Nanobody swaps against a SPOR domain-containing protein

The target is a SPOR domain-containing protein from a Cytophagales bacterium, possibly just one domain of it.

Target sequence: MPTTTGYEYQRGGHPFELRTGHHVVVAVFATYEGAERYTARLNYNGYPAAKFGYLSVREQYYVYISYSADDVGQARTERDRVRRINRDQFSKAWVLSVVDRE

Starting nanobody: QVQLQESGGGTVQPGGSLKLSCSAAPEFLSSMDLVGWFRQAPGQEREFVAGIKLKGGTTYYADSVKGRFTISRDNAMNAVYLQMNSVKAEDTAVYYCAAFKLRSGYSASDANKYWGQGTQVTVSS

The target's site spans loops (His14, Pro15, Phe16, Arg19, Thr31), a helical stretch from Tyr32 to Thr39, and strand residues including Lys51 and Phe52. Numbering is sequential along each chain, with no antibody scheme. All structures and binding effects here are computed, and none was measured. Swaps are always in the binder, and each variant is compared with the incumbent, the best design so far.

Q: The starting nanobody has no reliable pose, so its contacts are unknown. What comes of Y60E+F100Y+K113L, in CDR2 and CDR3?

A: The variant ranks worse. It has no dependable placement either, so contacts cannot explain the loss.

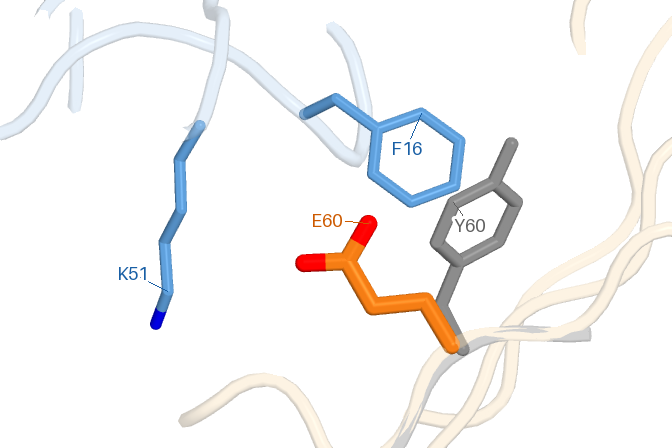
Y60E near target Phe16 and Lys51, with the old side chain gray, the new one orange and target residues blue. These views use one predicted model apiece and draw its polar contacts as dashes; the text goes by what most predictions agree on, which may be fewer bonds.

Q: With the start still the incumbent, how does Y106E+A108T+S109D in CDR3 fare?

A: It is less likely to bind, by the model. These swaps add negative charge, but with the pose still uncertain, the cause is unclear.

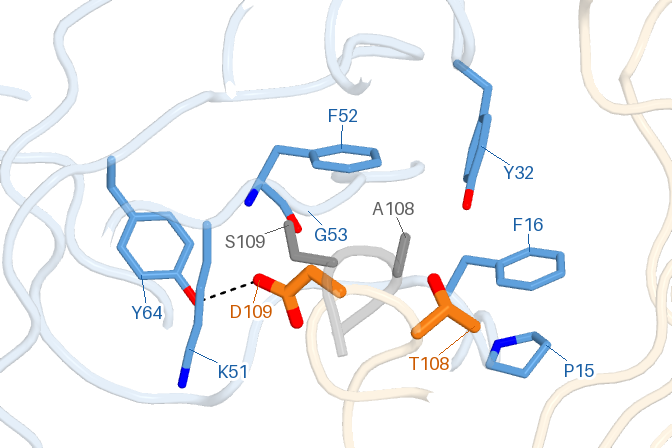
S109D and A108T with target Phe16, Lys51 and Phe52.

Q: What about K53L+T58S+Y106V+S109G, which changes CDR2 and CDR3 of the start?

A: This ranks better and becomes the incumbent. A pose emerges in which binder Val106 rests against target Phe16 and Phe52 and forms a backbone-to-backbone hydrogen bond with Phe52. Binder Gly109 grazes target Asn43, while the CDR2 swaps make no lasting contact. Reaching the aromatic patch plausibly helps, though no swap is isolated.

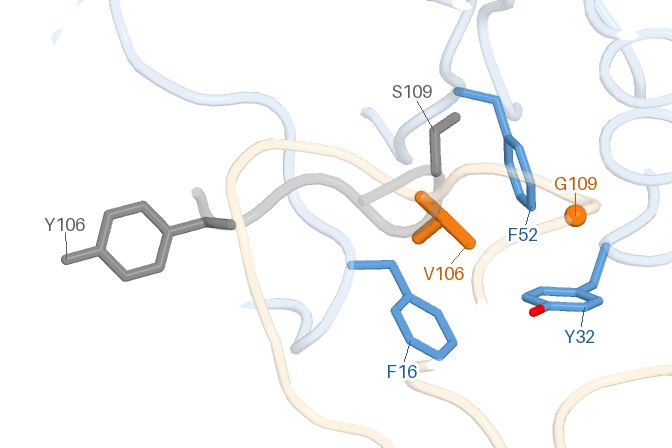
Y106V and S109G with target Phe16, Tyr32 and Phe52.

Q: Binder Leu34 in CDR1 lies against target Pro15 and Phe16. Binder Ser107 brushes target Asn43, Ala50 and Lys51, and binder Gly109 skims Asn43. What does L34W+S107L+G109Q do?

A: It is far inferior by the score, and the pose becomes unreliable. Every swap adds bulk, so crowding is a possible cause.

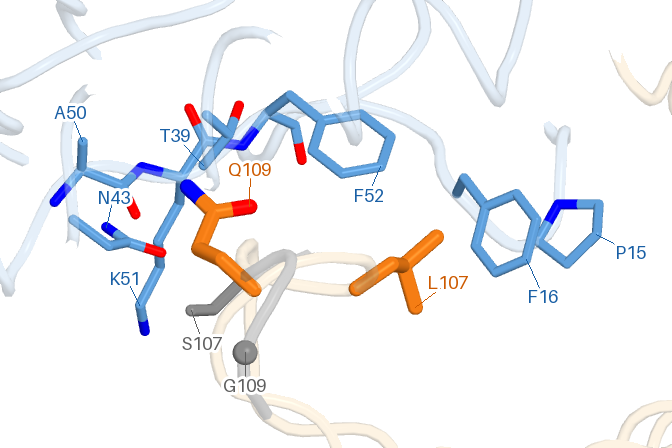
S107L and G109Q with target Asn43, Ala50 and Lys51.

Q: Binder Tyr60 covers target Gly13, His14 and Pro15, while binder Gly109 just reaches target Asn43. How does Y60T+G109S compare?

A: It ranks far worse, with no trustworthy pose. This incumbent may depend on the broad ring or the flexible glycine, but the pair cannot be separated.

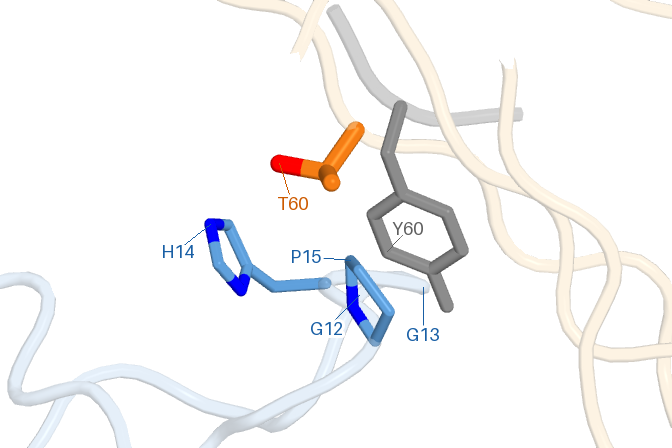
Y60T with target Gly13, His14 and Pro15.

Q: L34I+Y60F changes the binder leucine on target Pro15 and Phe16, and the binder tyrosine on target Gly13 to Pro15. What follows?

A: The pair is predicted to diminish binding. Binder Phe60 keeps the tyrosine's partners, but Ile34 reaches only target Pro15, perhaps because isoleucine branches closer to the backbone. Binder Glu45 gains a hydrogen bond to target Gly34's backbone, while contacts with target Arg19, Tyr32 and Glu36 are lost elsewhere.

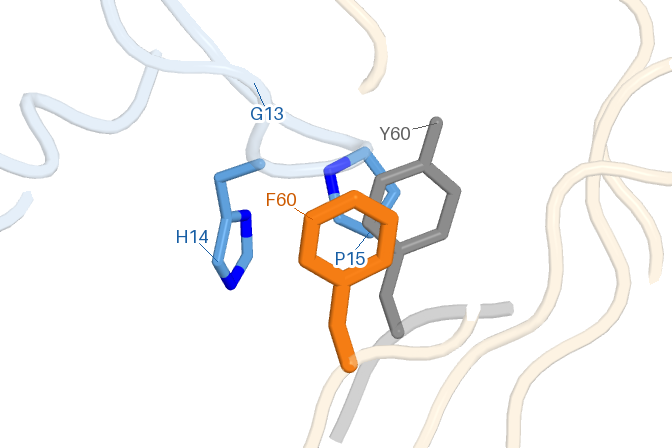
Y60F with target Gly13, His14 and Pro15.

Q: Binder Tyr60 still lines target Gly13 to Pro15, and binder Val106 meets target Phe16 and Phe52. How does Y60L+V106F do?

A: The model finds it much less likely to bind and cannot place it firmly. A ring may not fit where valine sat, although the leucine could also be responsible.

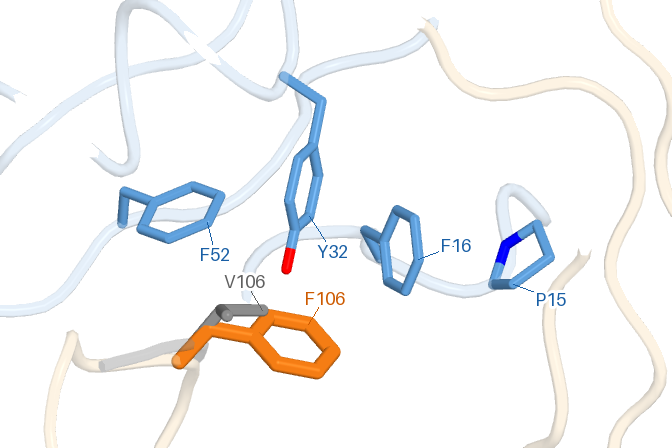
V106F with target Phe16 and Phe52.

Q: Binder Gly56 has no stable contact, Ala108 sits against target Glu36, Thr39 and Ala40, and binder Gly109 grazes target Asn43. What is the effect of G56D+A108V+G109S?

A: It is computed to be favorable and is carried forward. Binder Val108 takes over target Phe16 and Phe52 from binder Val106. Binder Ser109 touches target Lys51 and Phe52 and hydrogen-bonds to the latter's backbone, while binder Asp110 gains a salt bridge with Lys51. Binder Asp56 stays clear, and some contacts with target Gly13, Phe16 and Arg19 disappear. CDR3 seems to shift, combining hydrophobic burial with polar anchoring.

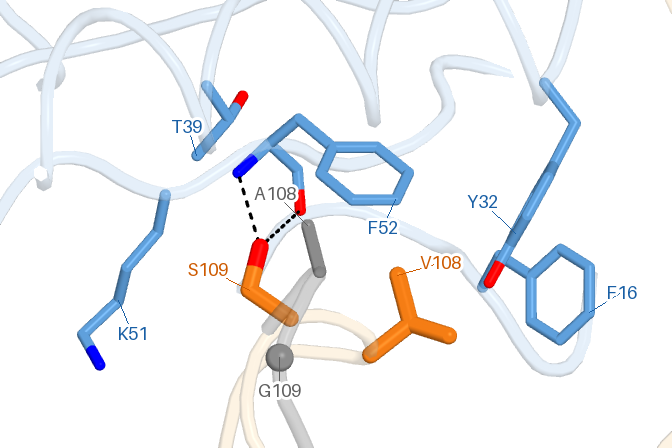
A108V and G109S with target Phe16, Lys51 and Phe52.

Q: Binder Met32 and Ser58 have no regular partners, Leu34 meets target Pro15 and Phe16, and binder Val108 meets target Phe16 and Phe52. Where does M32F+L34F+S58T+V108A rank?

A: It ranks far worse. Binder Phe34 keeps leucine's partners and Phe32 and Thr58 stay unengaged, but Ala108 moves to target Thr39 and Ala40. Despite gains elsewhere, binder Arg46 loses its backbone bond to target Glu33, and binder Phe48 leaves target Phe16. Alanine may be too small to hold the aromatic patch.

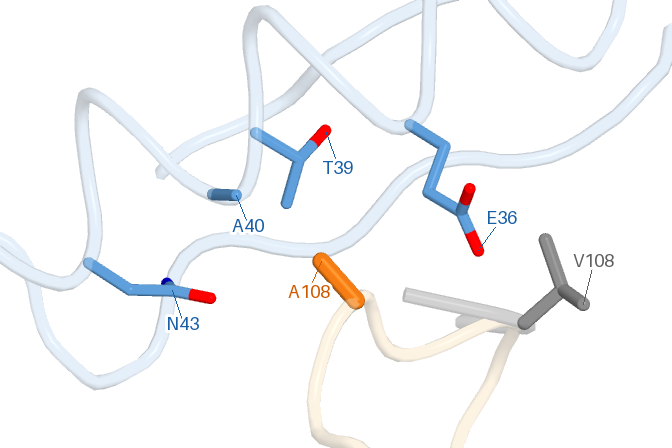
V108A with target Thr39 and Ala40.

Q: Binder Leu34 touches target Pro15 and Phe16, and binder Phe100 touches target Phe16 and Tyr32. Binder Ser107 and Ser109 both contact target Lys51 and bond to target Phe52's backbone. What happens with L34F+F100H+S107H+S109R?

A: Predicted binding drops sharply, and no firm pose remains. Larger residues may obstruct the serines' close approach, and arginine could repel target Lys51.

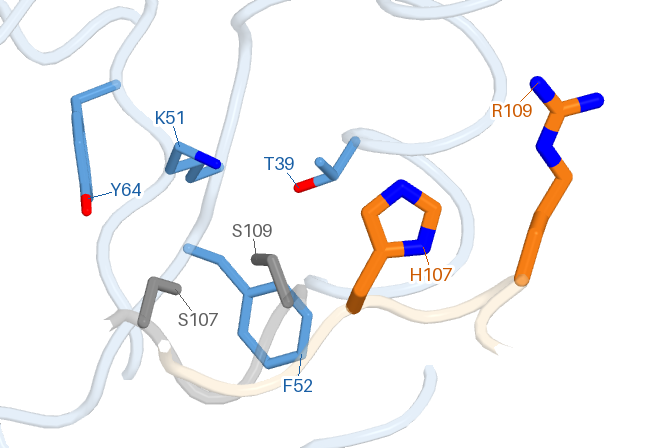
S107H and S109R with target Lys51 and Phe52.

Q: Binder Gly105 brushes target Arg19, while binder Val106 and Asn112 have no consistent contact. What does G105A+V106S+N112P bring?

A: The variant is superior by the score and becomes the incumbent. Binder Ser106 touches target Arg19 and hydrogen-bonds to it through the backbone. Binder Tyr60 gains a bond to target Gly13's backbone, while binder Ser107 leaves target Lys51. Binder Ala105 and Pro112 make no lasting contact but may stiffen CDR3.

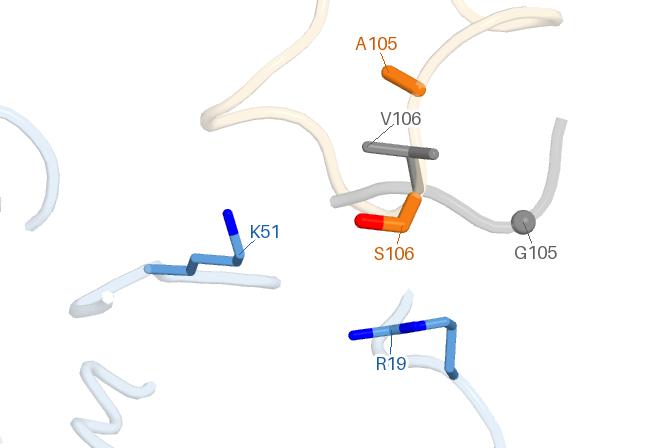
V106S and G105A with target Arg19 and Lys51.

Q: Binder Tyr60 now bonds to target Gly13 and lies along His14 and Pro15. Binder Phe100 rests on target Phe16 and Tyr32. How does Y60M+F100P fare?

A: It is computed to be strongly unfavorable, with an uncertain pose. Proline removes an aromatic ring and may distort the base of CDR3, though methionine's share is unknown.

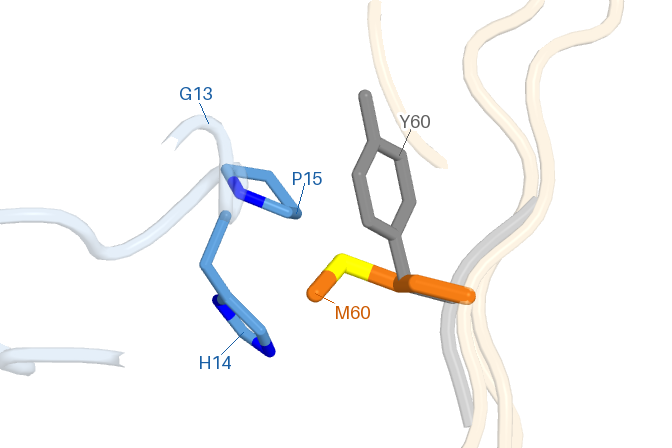
Y60M with target Gly13, His14 and Pro15.

Q: Binder Tyr60 has those same contacts, and Lys101 in CDR3 has no steady partner. What comes of Y60T+K101R?

A: The pair is predicted to boost binding and is kept. Binder Thr60 still touches target His14 and Pro15, and binder Arg101 stays unengaged. Binder Glu45 gains a salt bridge with target Arg37, and binder Ser107 returns to target Lys51. Binder Ser106 no longer nestles against target Arg19 but keeps its hydrogen bond. Y60T appeared earlier in a losing variant, so its effect probably depends on context.

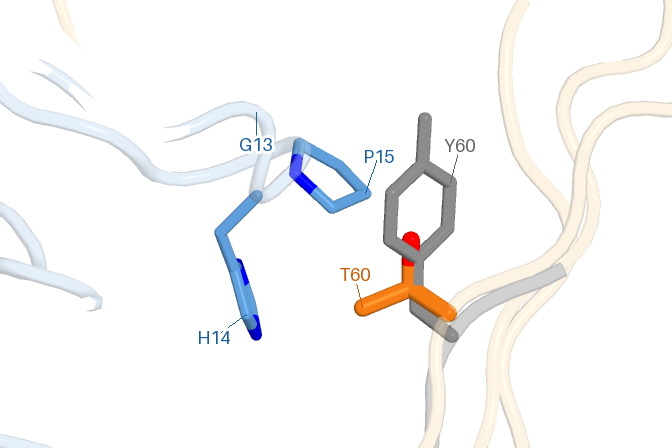
Y60T with target Gly13, His14 and Pro15.

Q: Binder Leu34 contacts target Pro15 and Phe16, binder Ser58 is free, and binder Val108 contacts target Phe16 and Phe52. How does L34F+S58T+V108G compare?

A: It ranks much worse and has no dependable pose. Glycine leaves no side chain for the aromatic patch, a plausible cause, although L34F also recurs in losing variants.

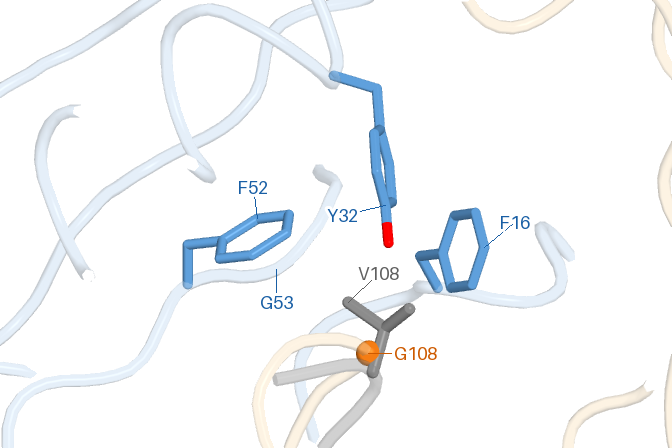
V108G with target Phe16 and Phe52.

Q: Binder Leu102 skims target Pro15, and binder Ser109 touches target Lys51 and bonds to Phe52. Binder Lys113 hydrogen-bonds to target Tyr32 and forms a salt bridge with Glu36. What does L102V+S109T+K113R do?

A: By the model, it is far less likely to bind. Conservative as the swaps are, the pose turns unreliable, suggesting that these polar contacts need precise geometry.

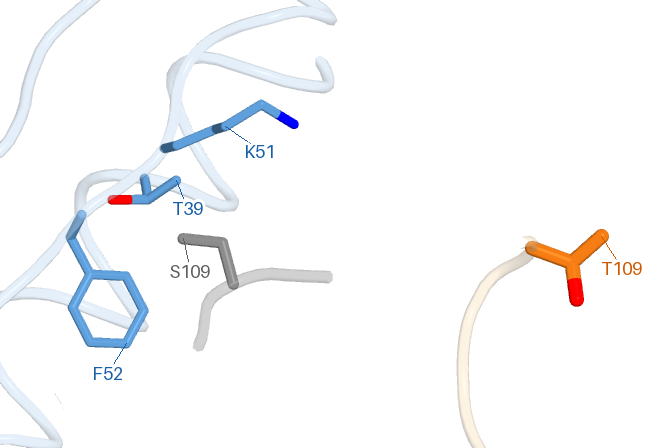
S109T with target Lys51 and Phe52.

Q: Binder Leu102 grazes target Pro15, binder Ser106 bonds to target Arg19, and binder Ser107 touches target Lys51. What about L102V+S106G+S107Y?

A: This is far inferior by the score, again without firm placement. Tyrosine may crowd the target's strand and glycine may loosen the loop, but L102V could also contribute.

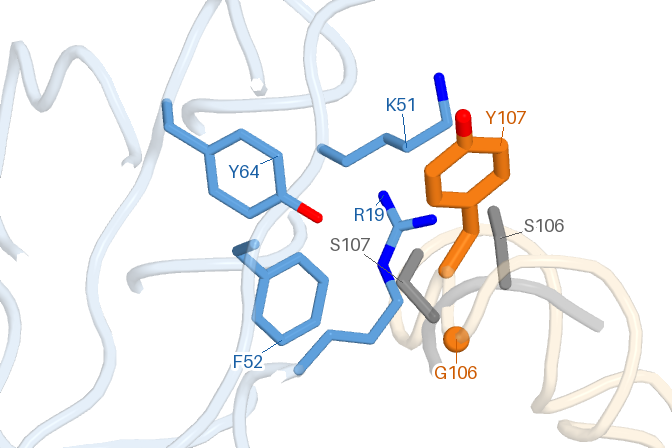
S107Y and S106G with target Arg19, Lys51 and Phe52.

Q: Binder Ser106 bonds to target Arg19, binder Val108 meets target Phe16 and Phe52, and binder Ser109 holds target Lys51 and Phe52. What follows from S106V+V108A+S109G?

A: It is predicted to diminish binding greatly. The earlier arrangement returns, with binder Val106 on target Phe16 and Phe52 and bonded to the latter's backbone. Binder Ala108 sits by target Ala40, and binder Gly109 grazes target Asn43. Binder Lys113 adds contact with target Glu36, but framework contacts with target Glu33 and Tyr32 are lost. The patch seems better served from position 108.

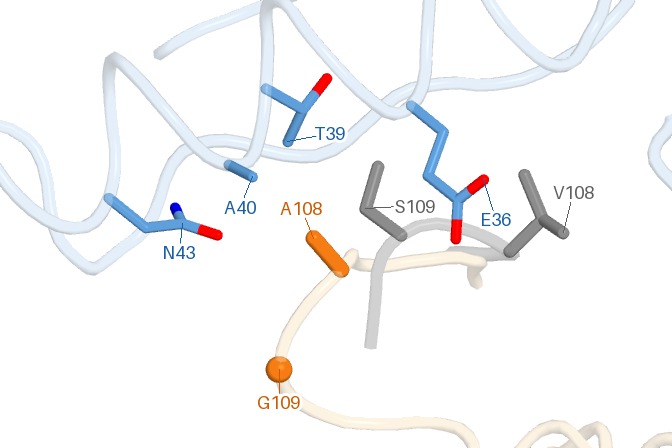
V108A and S109G with target Ala40 and Asn43.

The best design is the incumbent formed by Y60T+K101R. It ranks far better than the start and has a confidently predicted interface.

Final nanobody: QVQLQESGGGTVQPGGSLKLSCSAAPEFLSSMDLVGWFRQAPGQEREFVAGILLKDGSTTYADSVKGRFTISRDNAMNAVYLQMNSVKAEDTAVYYCAAFRLRSASSVSDAPKYWGQGTQVTVSS

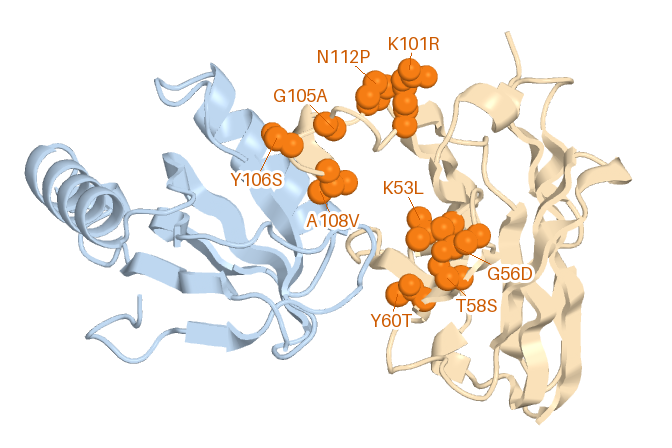
The whole final complex, with the target pale blue, the binder pale orange and side chains that differ from the start as orange spheres.

The predictions favor hydrophobic cover for target Phe16, Tyr32 and Phe52, supplied by binder Leu34, Phe38, Phe48, Phe100, Val108 and Trp115. Compact binder Thr60 suffices beside target His14 and Pro15.

Around that core, they favor small polar side chains and complementary charges. Binder Ser106 meets target Arg19, and binder Ser107 and Ser109 follow the target's Lys51 and Phe52 strand. Binder Asp110, Lys113 and Glu45 pair with target Lys51, Glu36 and Arg37, respectively, while binder Gln40 and Arg46 hydrogen-bond to target Glu33.

The predictions argue against bulk at binder positions 34, 107 and 109, shrinking Val108, or replacing Phe100 or Lys113. Because swaps always came in groups, these preferences are inferences from combinations.